# A nanobody against a DNA-packaging protein, mutant by mutant

The nanobody covered a largely helical face of its target, a DNA-packaging protein, possibly represented by just one domain. Acidic side chains lay at one end of this surface, followed by a hydrophobic stretch, an arginine and an adjoining loop.

Target sequence: MITAEQLRKKMRISHAHMDDDITDNMDVARLDMGRVGIDPDRDDALTDKAVELYCKAQFDYLGKGEQFLQHYERLRDAMSMAGEYKCAGK

Starting nanobody: QVQLVESGGGLVQAGGSLRLSCAASGSIFSKNAMGWYRQAPGKQRELVAAITSLGIIVYADSVKGRFTLSRDNAKNTVYLQMNSLKPEDTAVYYCNVKSKRSYWGQGTQVTVSS

Computed backbone of the complex, before any changes:
């Protein structure tokens, strides 16, 4: 599972003052994946990448926030259609 | 140990309202996202609403405008106000706390009759 510290470094933020906001946006990304039917307990490289893209979108990384959001949405939607990422009919 | 106690479910006529409560025990409540999932027979469990520790709320598209999630940190409790209930809202509603892993309540039945 990607951490707020790892994601802060990927966004080139040199201080920890934003770590609560980063953590909250990471939680929003995982909840938004859950909204479209992705298993809330799924934790792998693709879900970590989706979290990274979402946070880069929200923080407008390199001024390309809209592009990162589009990439997030494409990845999220692809995962939602893959059987291995769906919630089991528990 | 984290324990989640749901209450407030029941039978209600379409157009009616219910308020669900989930009280969390332990120290995990204030640092974690909390919310509600639901599962109808033969369907996948789906997100209804959740709130992050800083107060950002995500709603399922099917409940926006009808359901309101709120958080009372002093009581370690989240509330789901469900208005304008429809038969399609009939499900078992599960409280969830997400930290490194998910914790789930036992579930409370909500039944909406026409």

All structures were models, and any gain, loss or retention of binding was computed rather than measured. Numbering ran sequentially along each chain, not by an antibody scheme.

Initially, the binder's CDR2 lay along target Asp20, Asp24, Val28 and Leu31. Its framework met target Gly34, Arg35, Pro40 and Cys87, while CDR3 reached target Pro40 and Asp41. Every change was made in the binder, and each mutant was compared with the parent sequence, the best design up to that point.

## p.Thr52Arg and p.Lys98Phe

Thr52 in CDR2 hydrogen-bonded to target Asp24, and Lys98 in CDR3 to the backbone of target Pro40. Computed binding went down sharply, and the mutant was dropped. No reliable pose emerged. Phenylalanine cannot donate a side-chain hydrogen bond, and arginine may have been too long for position 52, but the effects could not be separated.

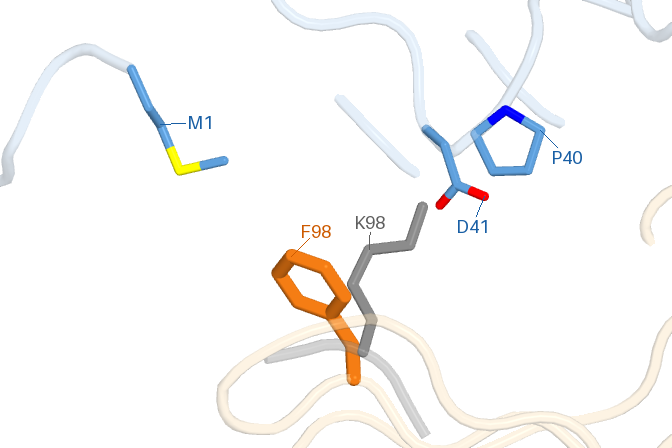
Position 98 with p.Lys98Phe, laid onto the parent pose near target Pro40 and Asp41, with the old side chain gray, the new one orange and target residues blue. Dashes in these pictures mark polar contacts in a single prediction; some don't hold up in repeat predictions, and the text doesn't count them.

## p.Ala33Pro and p.Val58Ile

Ala33 in CDR1 had no consistent partner, while Val58 in CDR2 rested against target Leu31 and Arg35. Computed binding went up, making this the parent sequence. Pro33 reached target Asp27, Ile58 kept valine's partners, and the binder's Ser102 gained a backbone hydrogen bond to target Asp41. Either proline's rigidity or isoleucine's extra carbon could have improved the fit.

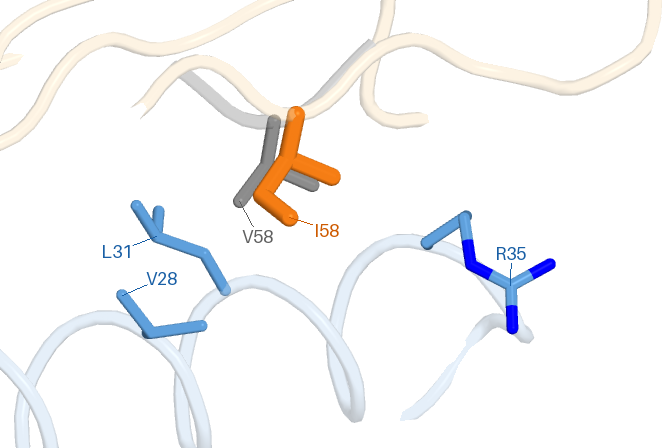
The p.Val58Ile change beside target Val28, Leu31 and Arg35.

## p.Ile58Ala and p.Arg101Lys

Ile58 lay against target Leu31 and Arg35, whereas Arg101 in CDR3 only grazed target Asp41. The pair was rejected after computed binding went down steeply. The complex could not be modelled with confidence. Since lysine preserved the charge at a marginal contact, the likelier cause was the hydrophobic packing that alanine gave up.

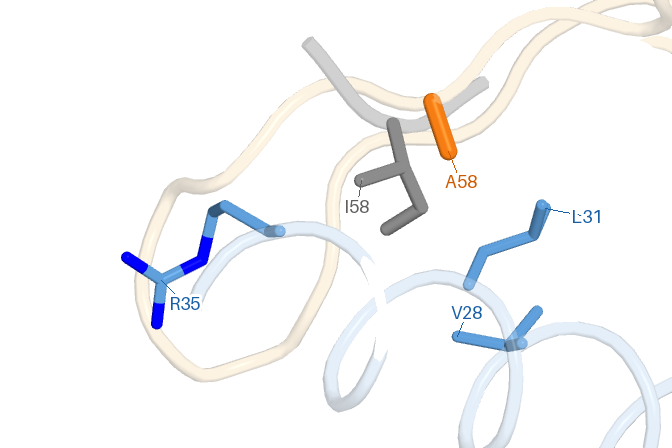
The p.Ile58Ala change facing target Val28, Leu31 and Arg35.

## p.Pro33His and p.Ser102Arg

Pro33 touched target Asp27, and Ser102 hydrogen-bonded to target Asp41 through both side chain and backbone. Computed binding went far down, so the parent stayed. With no dependable pose, I could only suspect crowding, as both replacements were larger. An arginine near an aspartate still needs room to form a salt bridge.

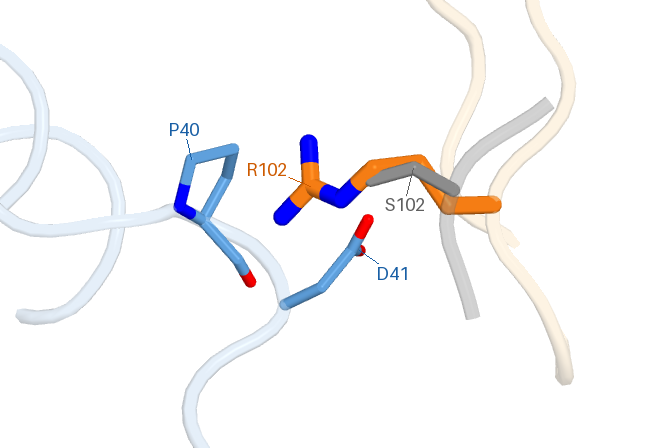
The p.Ser102Arg change, overlaid on the parent pose near target Pro40 and Asp41.

## p.Leu54Ala and p.Ile56Leu

In CDR2, Leu54 leaned on target Asp24 and hydrogen-bonded to it through the backbone, while Ile56 covered target Val28. Computed binding went down, and neither change was kept. Ala54 and Leu56 scarcely reached those partners, and the binder's Thr52 lost its hold on Asp24. Less bulk and altered branching had apparently loosened the loop.

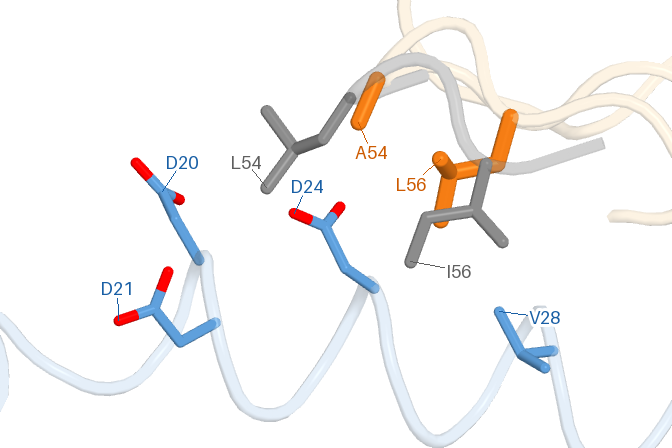
The p.Leu54Ala and p.Ile56Leu changes with target Asp20, Asp24 and Val28.

## p.Ser53Asp and p.Leu54Phe

Ser53 by now only brushed target Asp24, against which Leu54 packed and made its backbone hydrogen bond. A large drop in computed binding left the parent in place. No trustworthy pose was obtained. Asp53 would have brought negative charge toward target Asp20, Asp21 and Asp24, making repulsion plausible, although the phenylalanine was not tested alone.

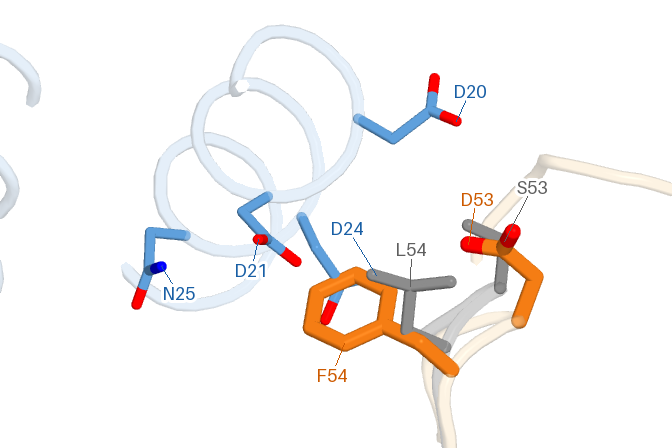
The p.Ser53Asp and p.Leu54Phe changes, superimposed on the parent pose near target Asp20, Asp21 and Asp24.

## p.Thr52Leu and p.Leu54Gln

Thr52 and Leu54 both packed against target Asp24, bonding to it through a hydroxyl and the backbone respectively. Computed binding went down heavily, and the pair was discarded. The mutant had no convincing placement. Leucine removed the hydroxyl and glutamine made a hydrophobic position polar, either of which might have unsettled CDR2.

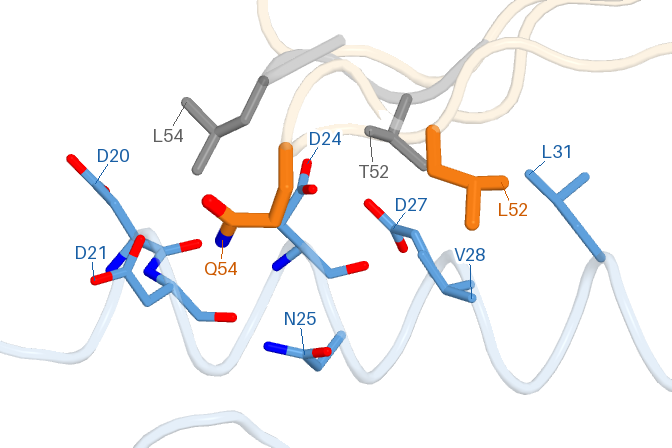
The p.Thr52Leu and p.Leu54Gln changes, laid onto the parent pose around target Asp20, Asp24 and Val28.

## p.Ile56Trp and p.Ser102His

Ile56 sat on target Val28, and Ser102 held target Asp41 by side chain and backbone. The parent was retained because computed binding went down. Trp56 still covered Val28 and His102 still bonded to Asp41, but the backbone bond disappeared. Binder Tyr37 and Leu47 also lost contact with target Pro40 and Gly34 respectively, suggesting that the larger rings had shifted the framework.

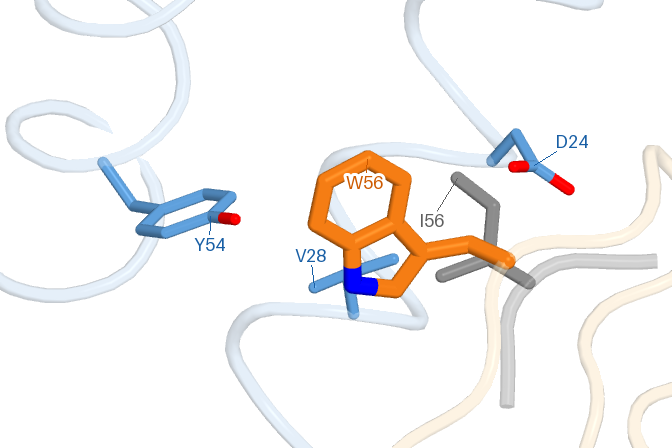
The p.Ile56Trp change among target Asp24, Val28 and Tyr54.

## p.Ser53Asn and p.Ile58Phe

Ser53 was at the margin of target Asp24, while Ile58 nestled against target Leu31 and Arg35. Here computed binding went down greatly, and both changes were abandoned. The pose was too uncertain to read. Together with the alanine mutant, this hinted that position 58 suited a medium-sized aliphatic side chain, though Asn53 may have contributed.

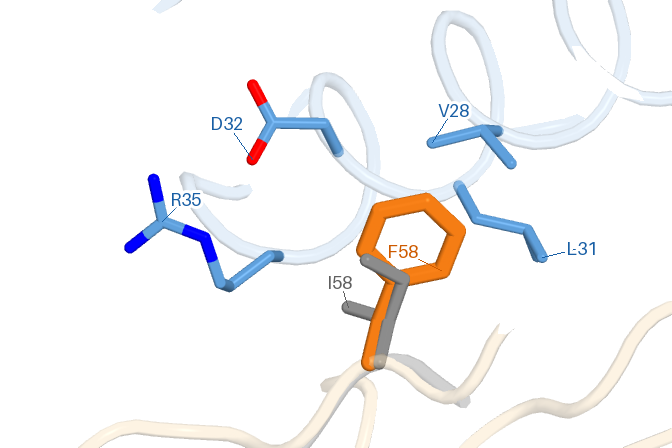
The p.Ile58Phe change, overlaid on the parent pose beside target Leu31, Asp32 and Arg35.

## p.Thr52Tyr and p.Lys98Arg

Thr52 supplied a hydrogen bond to target Asp24, and Lys98 one to the backbone of target Pro40. Computed binding went down by a wide margin, leaving the parent unchanged. No credible pose was found. Arginine preserved lysine's charge and ability to donate hydrogen bonds, so I suspected tyrosine, whose hydroxyl lies much farther out than threonine's.

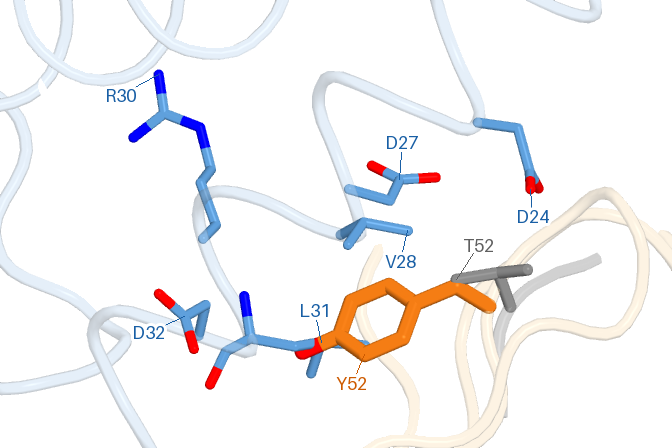
The p.Thr52Tyr change, placed on the parent pose near target Asp24, Asp27, Val28 and Leu31.

## p.Leu54Met, p.Ile58Tyr and p.Ser102Arg

Leu54 contacted target Asp24, Ile58 met target Leu31 and Arg35, and Ser102 bonded to target Asp41. The three changes sent computed binding far down and were set aside. The model gave no secure pose. An aromatic at 58 and arginine at 102 had each accompanied earlier losses, so this said little about methionine.

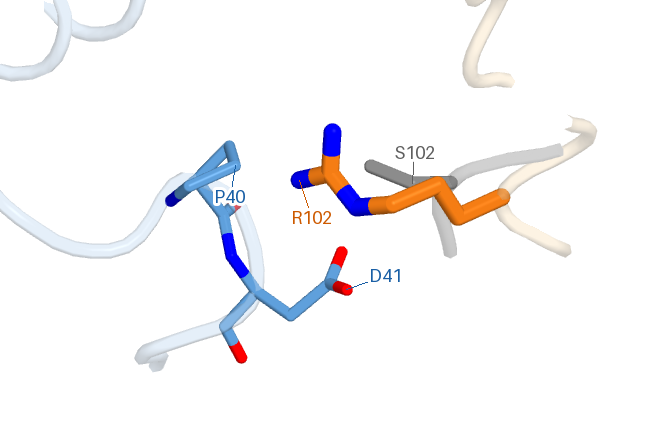
The p.Ser102Arg change, superimposed on the parent pose by target Pro40 and Asp41.

## p.Ile56Thr and p.Lys98Arg

Ile56 packed against target Val28, and Lys98 bonded to the backbone of target Pro40. With this pair computed binding went up, and it became the parent sequence. Thr56 kept Val28 and added a hydrogen bond to target Asp24. Arg98 retained the Pro40 bond despite approaching the like charge of target Arg30. Elsewhere, binder Ile58 gained target Asp32, while Leu54 lost its backbone bond.

Threonine probably suited the boundary between acidic and hydrophobic surface, although neither change was isolated. Arg98 was evidently tolerable, strengthening the earlier suspicion of Tyr52.

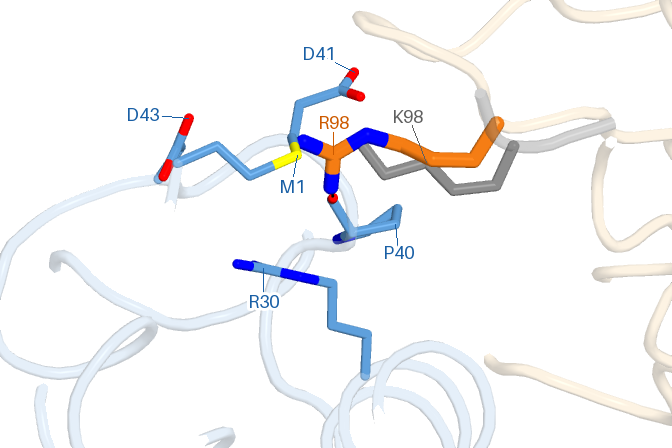
The p.Lys98Arg change near target Arg30, Pro40 and Asp41.

## p.Ser53Arg, p.Leu54Phe and p.Thr56Arg

Ser53 had no stable contact, Leu54 lay over target Asp20 and Asp24, and Thr56 bonded to Asp24 while touching target Val28. Computed binding went up, and all three were carried forward. Arg56 formed a salt bridge with Asp24 and still covered Val28, Phe54 kept leucine's partners, and Arg53 just reached Asp20. Binder Gln44 lost its contacts with target Gly37 and Cys87.

Positive charge probably complemented the acidic patch. Phe54's presence here also pointed toward Asp53 in the earlier loss, although the parent had since changed.

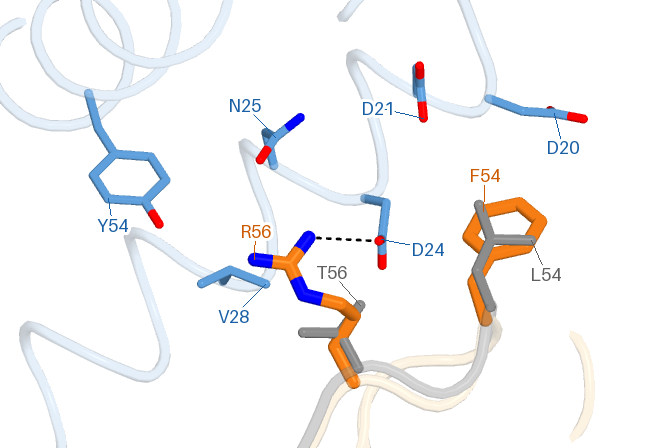
The p.Leu54Phe and p.Thr56Arg changes against target Asp20, Asp24 and Val28.

## p.Pro33Lys and p.Ser99Asn

Pro33 now rested on target Asp27 and Leu31, while Ser99 in CDR3 hardly touched target Met1. Computed binding went down markedly, so neither was adopted. No pose could be trusted. As with histidine, a larger residue at 33 may have fitted poorly, even with an aspartate nearby, but Asn99 could not be excluded.

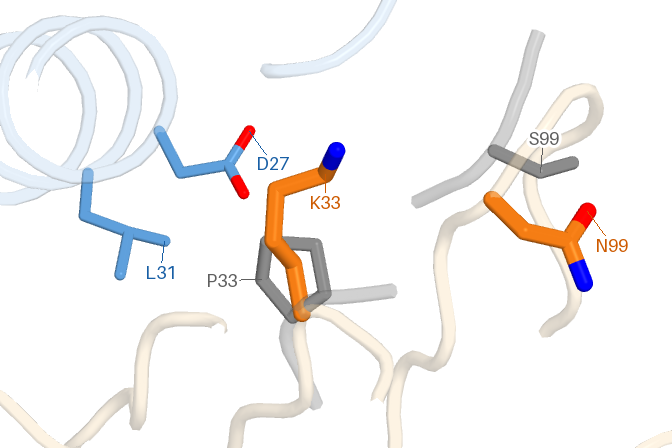
The mutant carrying p.Pro33Lys and p.Ser99Asn, laid onto the parent pose near target Asp27 and Leu31.

## p.Arg56Thr and p.Lys100Thr

Arg56 paired with target Asp24 and packed against target Val28, whereas Lys100 in CDR3 skimmed target Met1. The parent stood, as computed binding went down. Thr56 kept Val28 but offered Asp24 a neutral hydrogen bond, and Thr100 remained peripheral. Losing the salt bridge was the simplest explanation, though both changes removed positive charge.

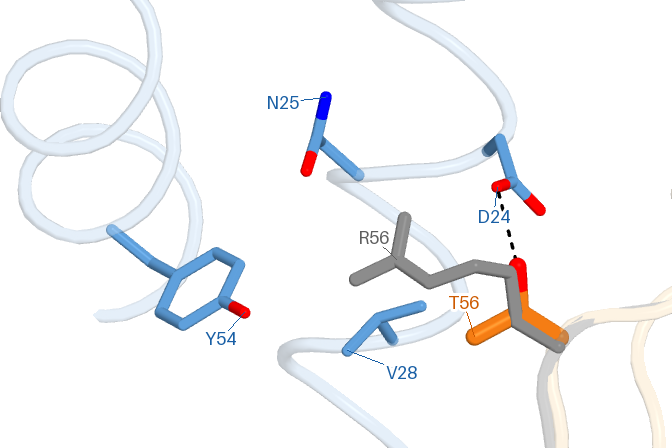
The p.Arg56Thr change beside target Asp24 and Val28.

## p.Ile51Leu and p.Arg101Gly

Ile51 in CDR2 made only glancing contact with target Leu31, as did Arg101 with target Asp41. Computed binding held about level, and the parent was kept. Both replacements remained marginal. Binder Thr52 gained target Val28 and Arg53 gained target Thr23 and Asp27, while Pro33 lost Leu31. Neither original side chain seemed essential.

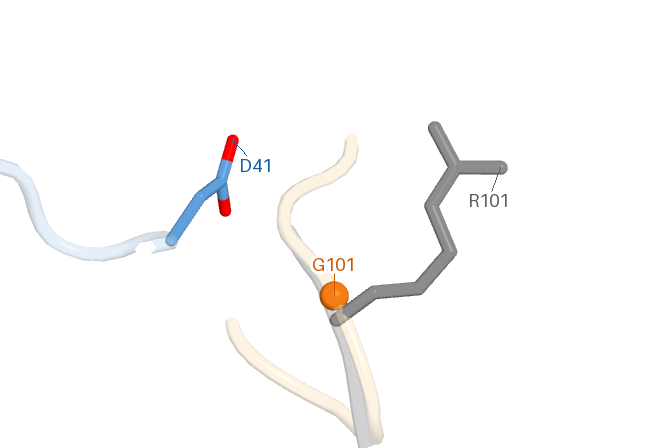
The p.Arg101Gly change near target Asp41.

## p.Phe54Arg and p.Arg56Thr

Phe54 covered target Asp20 and Asp24, and Arg56 combined its Asp24 salt bridge with packing against target Val28. Computed binding went down sharply, and the mutant was rejected. Yet Arg54 kept the packing, bonded to the Asp20 backbone and formed a salt bridge with target Asp21. Binder Arg53 paired with target Asp27, and Thr56 hydrogen-bonded to Asp24.

These contacts did not explain the size of the loss. The milder drop in the other p.Arg56Thr mutant suggested that new charge pairs could not replace the phenyl ring.

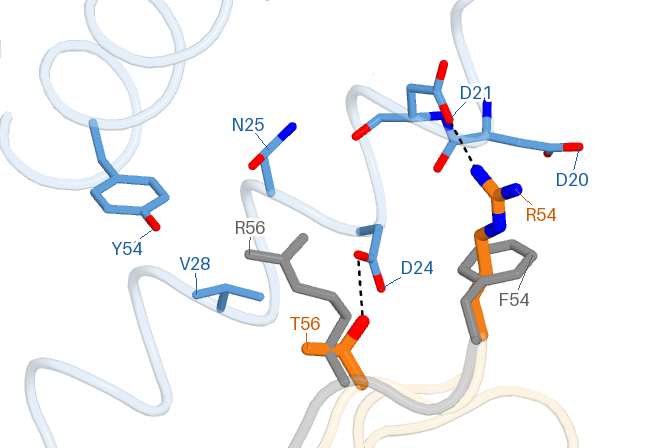
The p.Phe54Arg and p.Arg56Thr changes facing target Asp20, Asp21, Asp24 and Val28.

## p.Thr52Val and p.Arg56Tyr

Thr52 and Arg56 both engaged target Asp24, by hydrogen bond and salt bridge respectively, and Arg56 also touched target Val28. Computed binding went a long way down, so the parent remained. Val52 packed against target Asp27 and Val28, and Tyr56 against Val28, but neither bonded to Asp24.

Binder Arg53 took up a salt bridge with Asp24, apparently without compensating. Binder Pro33, Phe54 and Ser102 also lost contacts. Valine closely matches threonine's shape, so the missing hydroxyl probably mattered, alongside the lost arginine.

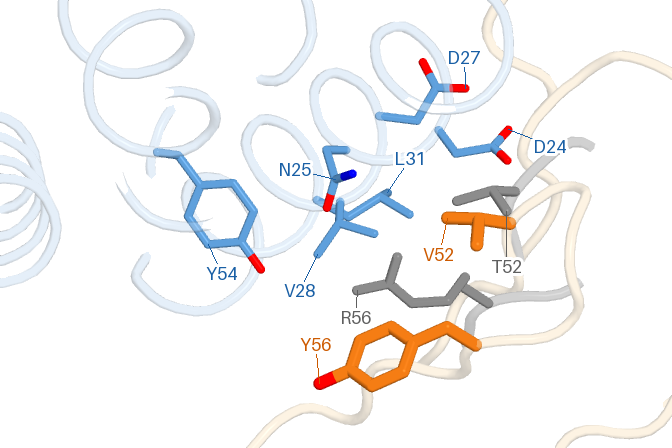
The p.Thr52Val and p.Arg56Tyr changes around target Asp24, Asp27 and Val28.

## The final design and the target's preferences

The best design carried p.Ala33Pro, p.Ser53Arg, p.Leu54Phe, p.Ile56Arg, p.Val58Ile and p.Lys98Arg. Its computed binding was far above that of the start, with moderate confidence in the modelled interface.

Final nanobody: QVQLVESGGGLVQAGGSLRLSCAASGSIFSKNPMGWYRQAPGKQRELVAAITRFGRIIYADSVKGRFTLSRDNAKNTVYLQMNSLKPEDTAVYYCNVRSKRSYWGQGTQVTVSS

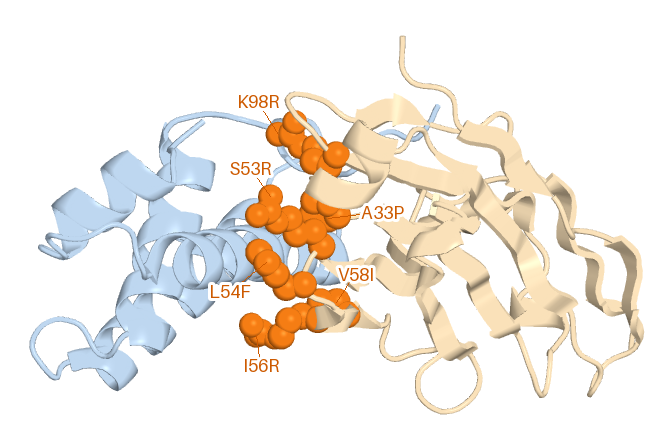
The final complex, with the target pale blue, the binder pale orange and side chains differing from the start as orange spheres.

The predictions favored a binder organized around target Asp24, with a small hydroxyl-bearing threonine at 52 and an arginine at 56 that also covered target Val28. They favored a substantial hydrophobic residue at 54 over target Asp20 and Asp24, isoleucine at 58 against target Leu31 and Arg35, and compact proline at 33.

At the target's loop, the preferred designs had arginine or lysine at 98 for the Pro40 backbone and serine at 102 for Asp41. The unvaried framework supplied Tyr37 and Trp104 against target Pro40, Leu47 against target Gly34 and Arg35, and Asp61 paired with that arginine.

Because changes always came in groups, these preferences remained inferences. The predictions argued against replacing Thr52, enlarging 33 or 102, placing alanine or an aromatic at 58, and putting an acid at 53. Positive charge was favored at 56, but not in place of the hydrophobic residue at 54.